User: My target is a KOW domain-containing protein from Catellatospora: MSGSPTNWVTGDGDMVSIGDYVALDLDSDAVGRIVAVCGDATGRPLVQVTEGHRSGKRLAVWPTQMLLRVQR

My starting minibinder is: SRKEYLELRKFLIKERLERLVKRGKISPELAREIEEIMIKILDKAAENDEILSLAMNAFHELVHHIINGSPPEVIKKALEKIQKIAKEVEQ

Predicted complex (target, then binder):
């Protein structure tokens, strides 16, 4: 019996998982790190913003809202 | 700048919708409808970070459901969420 997925495909087609950094499609350009699976039924990635004016915030995002994997 | 951000997001929206049409996931007519609604929101709420964030989140929710082949009722509700945001920015 599998739980929620712990990897996702970004808007540009990159495979990403917990620990990866991604460019985020927010109200401004942002980078975040995937830190968990959101606890709701959607199984969305929970991303901690590390760059941008929302730095420090944790957001559950849709997979395509992660634009591409970035190296950090 | 804010203007460059908004132009890049309009391009992103168009590109993602074109991809869905090419893959046979939505009709060209629906893609144009979604694009027009999103552009209106971005233009009307250009200076409102909260509305911009909600709009992009709702757009990606809709795209997610279309990609995954969710039931038509789920896709319709996701589209209605975007339409509701568009109505609110008109006020």

Where do they meet?

Reply: All structures and binding outcomes here are computational estimates, not measurements. The binder's first helix faces target G11, D12, L67 and the acidic stretch from D25 to D29. Its third helix lies against target D25, D27 and W62 through Q65.

User: What does H to F at position 60 of the binder do?

Reply: H60, in the third helix, hydrogen-bonds to target D25 and T64 and touches W62 and Q65. This variant is predicted to bind worse. Phenylalanine keeps much of the packing and a backbone hydrogen bond to target T64, but its ring cannot replace histidine's polar contacts, which probably accounts for the loss.

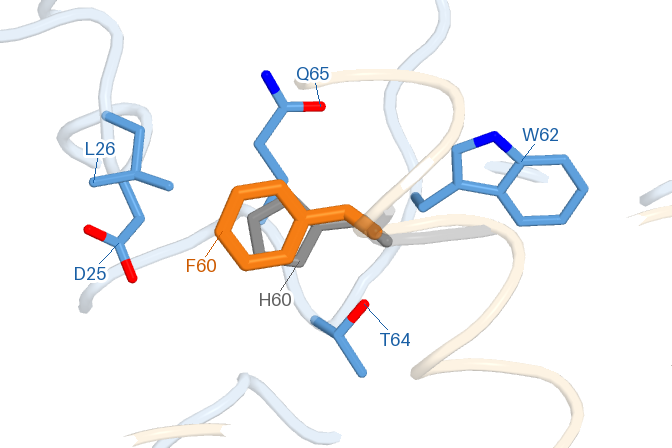
H to F at binder position 60, with the old side chain gray, the new one orange, and target D25, L26, W62, T64 and Q65 blue. Each close-up shows one of several predicted models, with close polar atoms joined by dashes; the description keeps to bonds found in a majority of the models.

User: What about M to N at position 56?

Reply: Binder M56, one turn earlier, rests against target D25. The substitution is predicted to destabilize the complex. Asparagine hydrogen-bonds to the backbone of D25, but that apparently does not repay the lost packing.

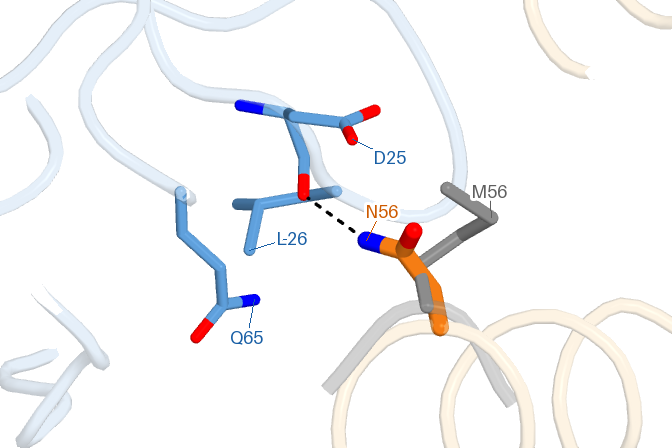
M to N at binder position 56, with target D25, L26 and Q65.

User: And Y to R at position 5?

Reply: Y5, in the binder's first helix, touches target D27 and S28 and hydrogen-bonds to the L26 backbone. Arginine is disfavored by the calculation. It trades those contacts for a salt bridge to target D29, suggesting that charge pairing here is worth less than tyrosine's fit against the loop.

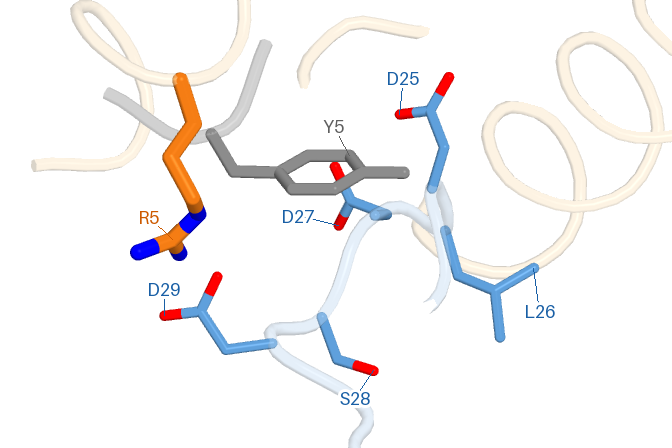
Y to R at binder position 5, with target D25 through D29.

User: How does L to R at position 12 fare?

Reply: Binder L12, also in the first helix, leans on target L67. Predicted binding is about the same, so the starting design remains the incumbent, the best so far. Arginine still touches L67, perhaps using its long hydrocarbon stem in place of leucine.

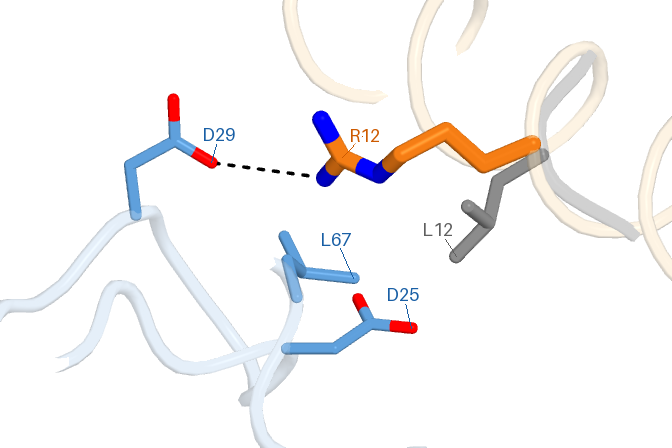
L to R at binder position 12, with target D25, D29 and L67.

User: What happens with H to L at position 60?

Reply: The histidine links target D25 and T64 through hydrogen bonds. Leucine is predicted to impair binding severely. No reliable bound arrangement emerges, so blaming the missing polar ring is only an inference.

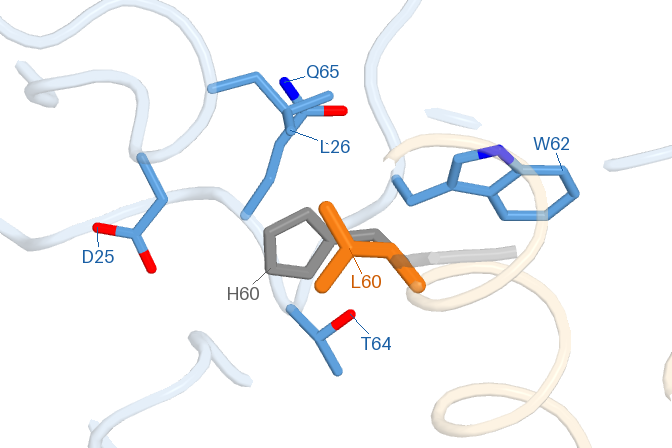
H to L at binder position 60, with target D25, L26, W62, T64 and Q65.

User: And N to T at position 57?

Reply: N57, in the binder's third helix, hydrogen-bonds to target Q65. Threonine is predicted to improve binding, and this variant becomes the incumbent. The Q65 bond persists, and binder R16 gains one to the backbone of target G11. Threonine may supply the same polar contact with less flexibility, though the contacts do not settle the cause.

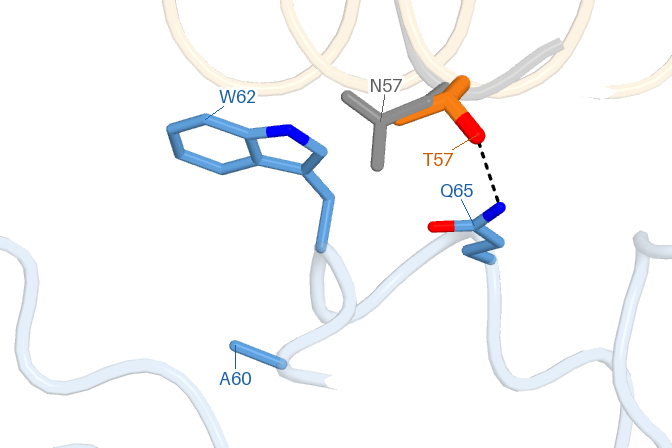
N to T at binder position 57, with target A60, W62 and Q65.

User: With T57 in place, what about M to W at position 56?

Reply: The methionine lies against target D25. The calculation strongly disfavors tryptophan and cannot place the binder with confidence. A bulky, rigid ring may not fit where a flexible chain does.

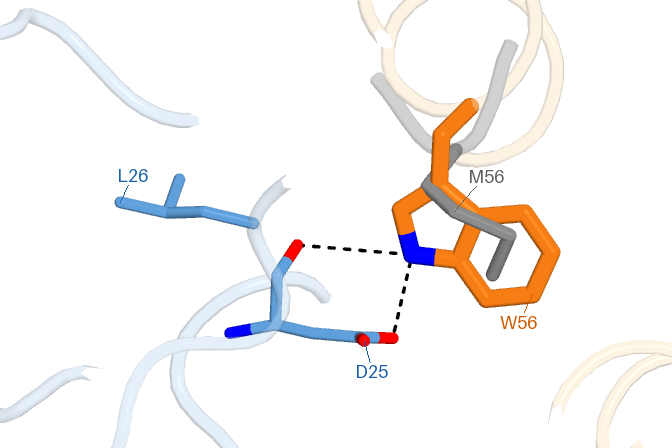
M to W at binder position 56, with target D25 and L26.

User: What does H to N at position 60 do?

Reply: Besides bonding to target D25 and T64, the histidine nestles against W62 and Q65. The variant is predicted to bind far worse, and its bound geometry is uncertain. Asparagine can form hydrogen bonds too, so histidine's reach and shape probably matter alongside its polarity.

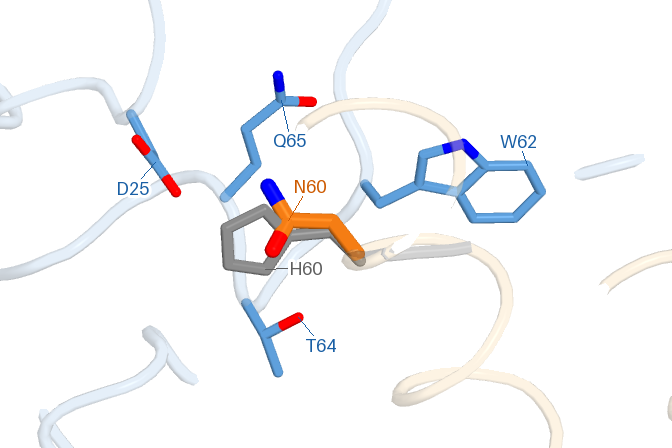
H to N at binder position 60, overlaid on the earlier design's pose, with target D25, W62, T64 and Q65.

User: And H to L at position 60, now alongside T57?

Reply: The incumbent's histidine still bridges target D25 and T64. Leucine is again predicted to destabilize the complex greatly. This time it is modelled against target D25, T64 and Q65, with a backbone bond to T64. The side-chain hydrogen bonds vanish, as does packing by binder L12 and M56, suggesting that histidine helps seat both helices.

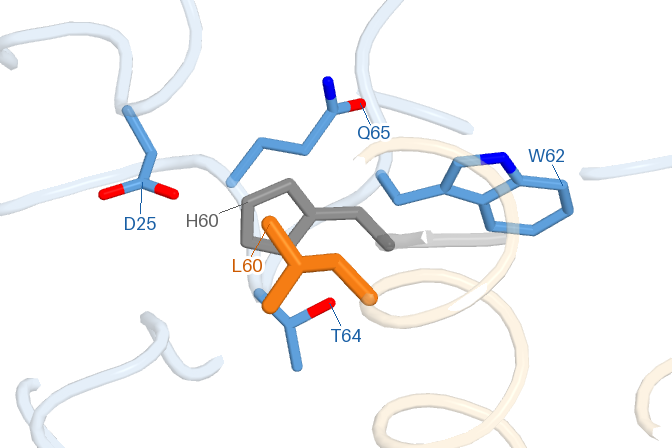
H to L at binder position 60, with target D25, W62, T64 and Q65.

User: How about R to F at position 9?

Reply: R9, in the binder's first helix, touches target D25 and forms a salt bridge with it. Phenylalanine is predicted to impair binding sharply. It contacts target D27 instead, and binder M56 also loses touch with D25. Removing a positive charge from this acidic patch is the likely cost.

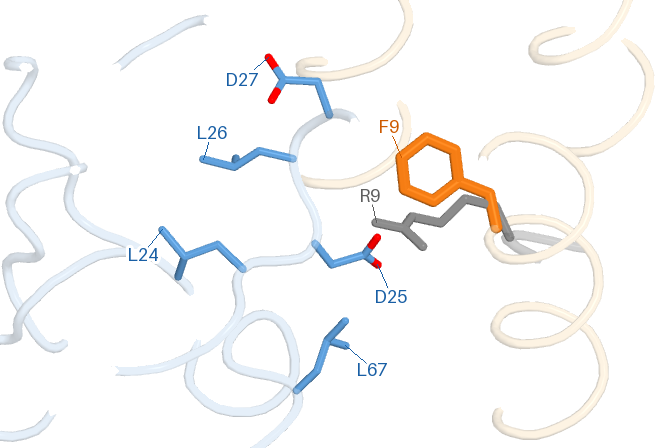
R to F at binder position 9, with target L24 through D27 and L67.

User: And R to K at position 9?

Reply: This replaces the same arginine paired with target D25. Lysine is predicted to stabilize the complex and joins T57 in the incumbent. It keeps the salt bridge, hydrogen-bonds to the target L26 backbone and touches D27, while binder Y5 gains a bond to the target S28 backbone. Its compact charged tip may suit this spot better than arginine's broad one.

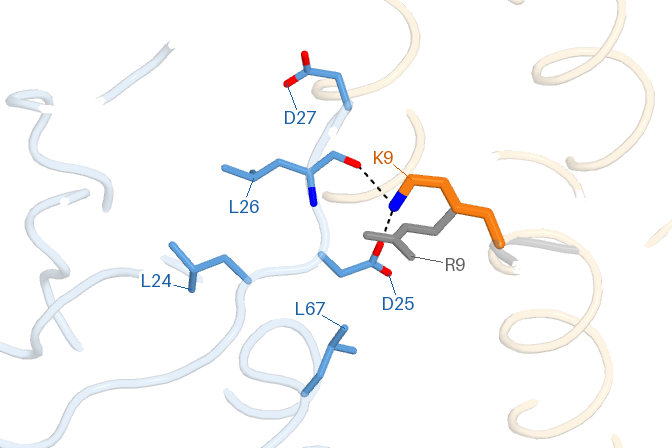
R to K at binder position 9, with target L24 through D27 and L67.

User: What does H to F at position 60 do in this incumbent?

Reply: Here the histidine bonds to target D25 and T64 and touches Q65. Phenylalanine is heavily disfavored by the calculation. It touches the same residues and has a backbone bond to T64, but none to D25, again implying that packing alone is insufficient.

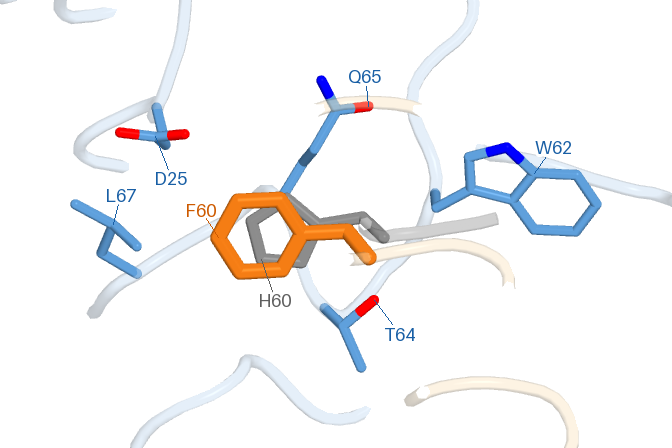
H to F at binder position 60, with target D25, W62, T64, Q65 and L67.

User: What about L to V at position 12?

Reply: The leucine sits against target L67. With valine, the design is predicted to bind much worse. Valine still touches L67, so the contacts do not explain the drop. Its shorter reach or lower helix propensity might contribute.

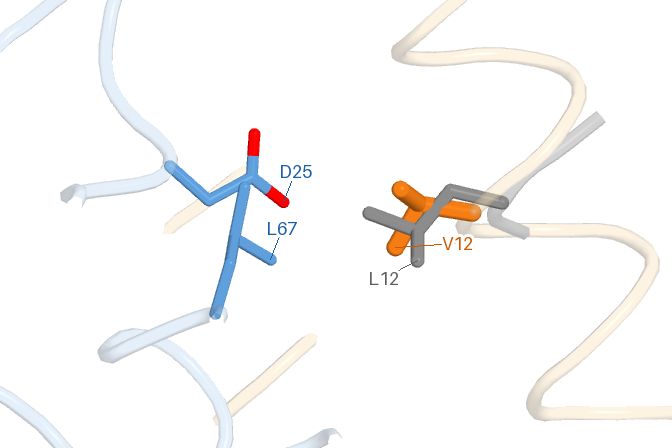
L to V at binder position 12, with target D25 and L67.

User: And H to E at position 60?

Reply: The histidine's partners remain target D25, T64 and Q65. Glutamate is predicted to destabilize the complex severely, leaving no trustworthy model of its contacts. Repulsion from the negatively charged D25 is a plausible cause.

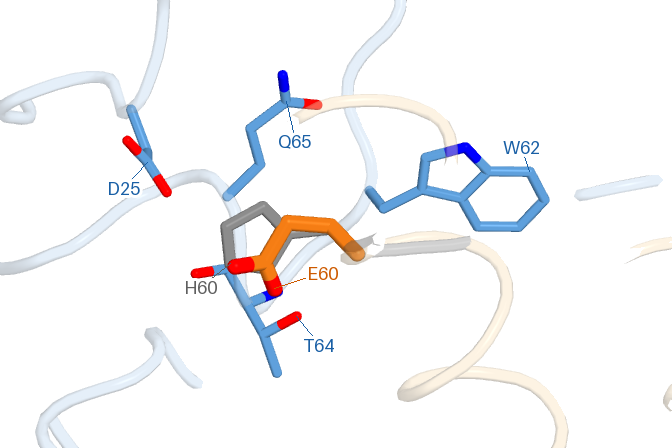
H to E at binder position 60, overlaid on the earlier design's pose, with target D25, W62, T64 and Q65.

User: How does I to T at position 67 fare?

Reply: I67, in the binder's third helix, only grazes target T64. Predicted binding is essentially unchanged, and the incumbent stays. Threonine makes no lasting target contact, although binder R16 gains a bond to the target T64 backbone. The position seems peripheral.

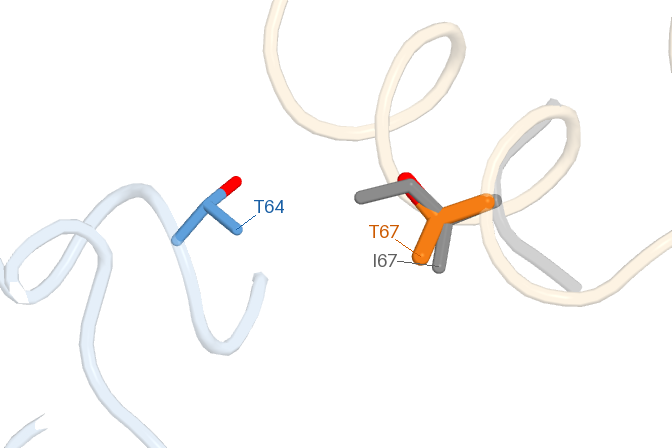
I to T at binder position 67, with target T64.

User: What happens with K to M at position 9?

Reply: The lysine pairs with target D25, bonds to the L26 backbone and touches D27. Methionine is predicted to impair binding greatly. It merely rests against D25, and binder R16 loses its salt bridge to target D12. Since methionine is similar in size, the missing charged tip is probably responsible.

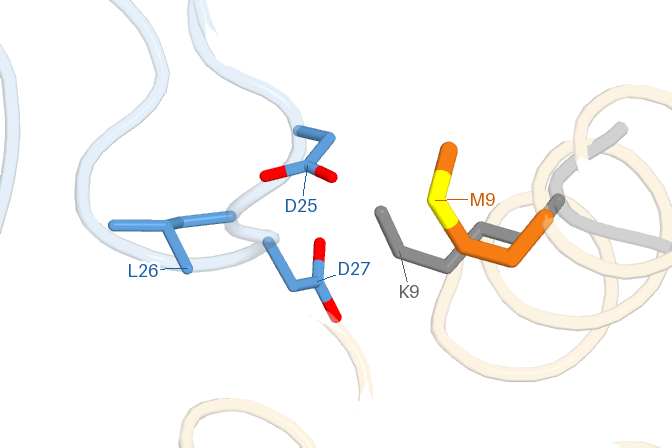
K to M at binder position 9, with target D25, L26 and D27.

User: And L to R at position 12, now alongside K9 and T57?

Reply: The leucine still contacts target L67. This time arginine is favored by the calculation and enters the incumbent. It touches L67 as well, so the contacts explain neither the gain nor why the same substitution is neutral in the starting design. Its value may depend on the other substitutions.

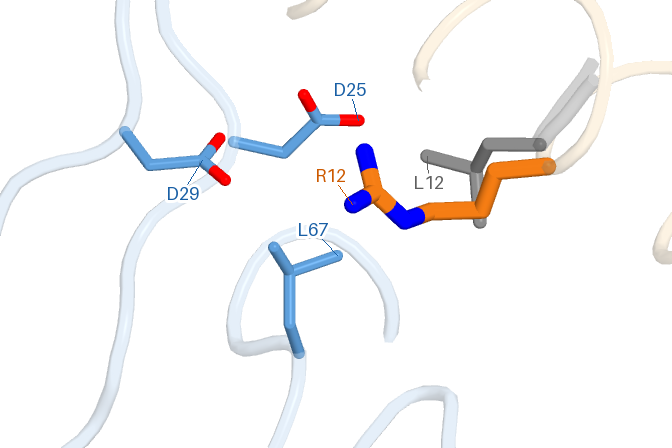
L to R at binder position 12, with target D25, D29 and L67.

User: Which design is best overall?

Reply: The design carrying K9, R12 and T57 is predicted to bind far better than the start, with a confidently modelled interface: SRKEYLELKKFRIKERLERLVKRGKISPELAREIEEIMIKILDKAAENDEILSLAMTAFHELVHHIINGSPPEVIKKALEKIQKIAKEVEQ

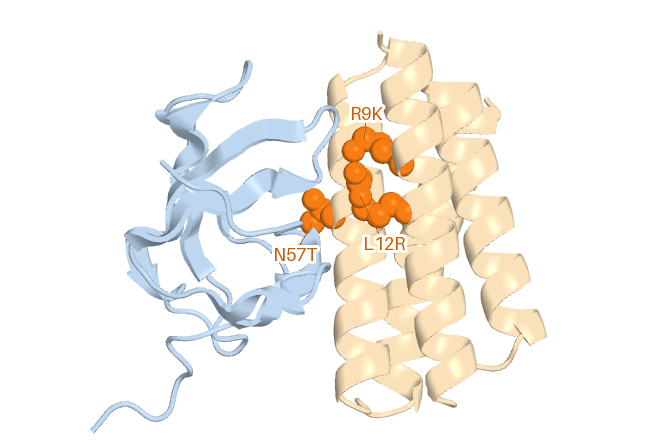
The final complex, with the target pale blue, the binder pale orange and side chains that differ from the start as orange spheres.

User: What does this target want from a binder?

Reply: The predictions favor an interface built around target D25. Binder position 9 needs a positive charge, preferably lysine. Position 60 needs histidine, which links target D25 and T64 and outperforms phenylalanine, leucine, asparagine and glutamate. At position 56, flexible methionine is preferred to asparagine or tryptophan.

Around that center, they favor threonine at 57 facing target Q65, and arginine or, next best, leucine at 12 against target L67. Binder R16 and R19 meet the target's G11 and D12 loop, while binder E61 and H64 cover target W62, though no variant tests these positions.

The calculations argue against uncharged residues at 9, valine at 12, arginine at 5, and giving up histidine's hydrogen bonds at 60 for packing alone.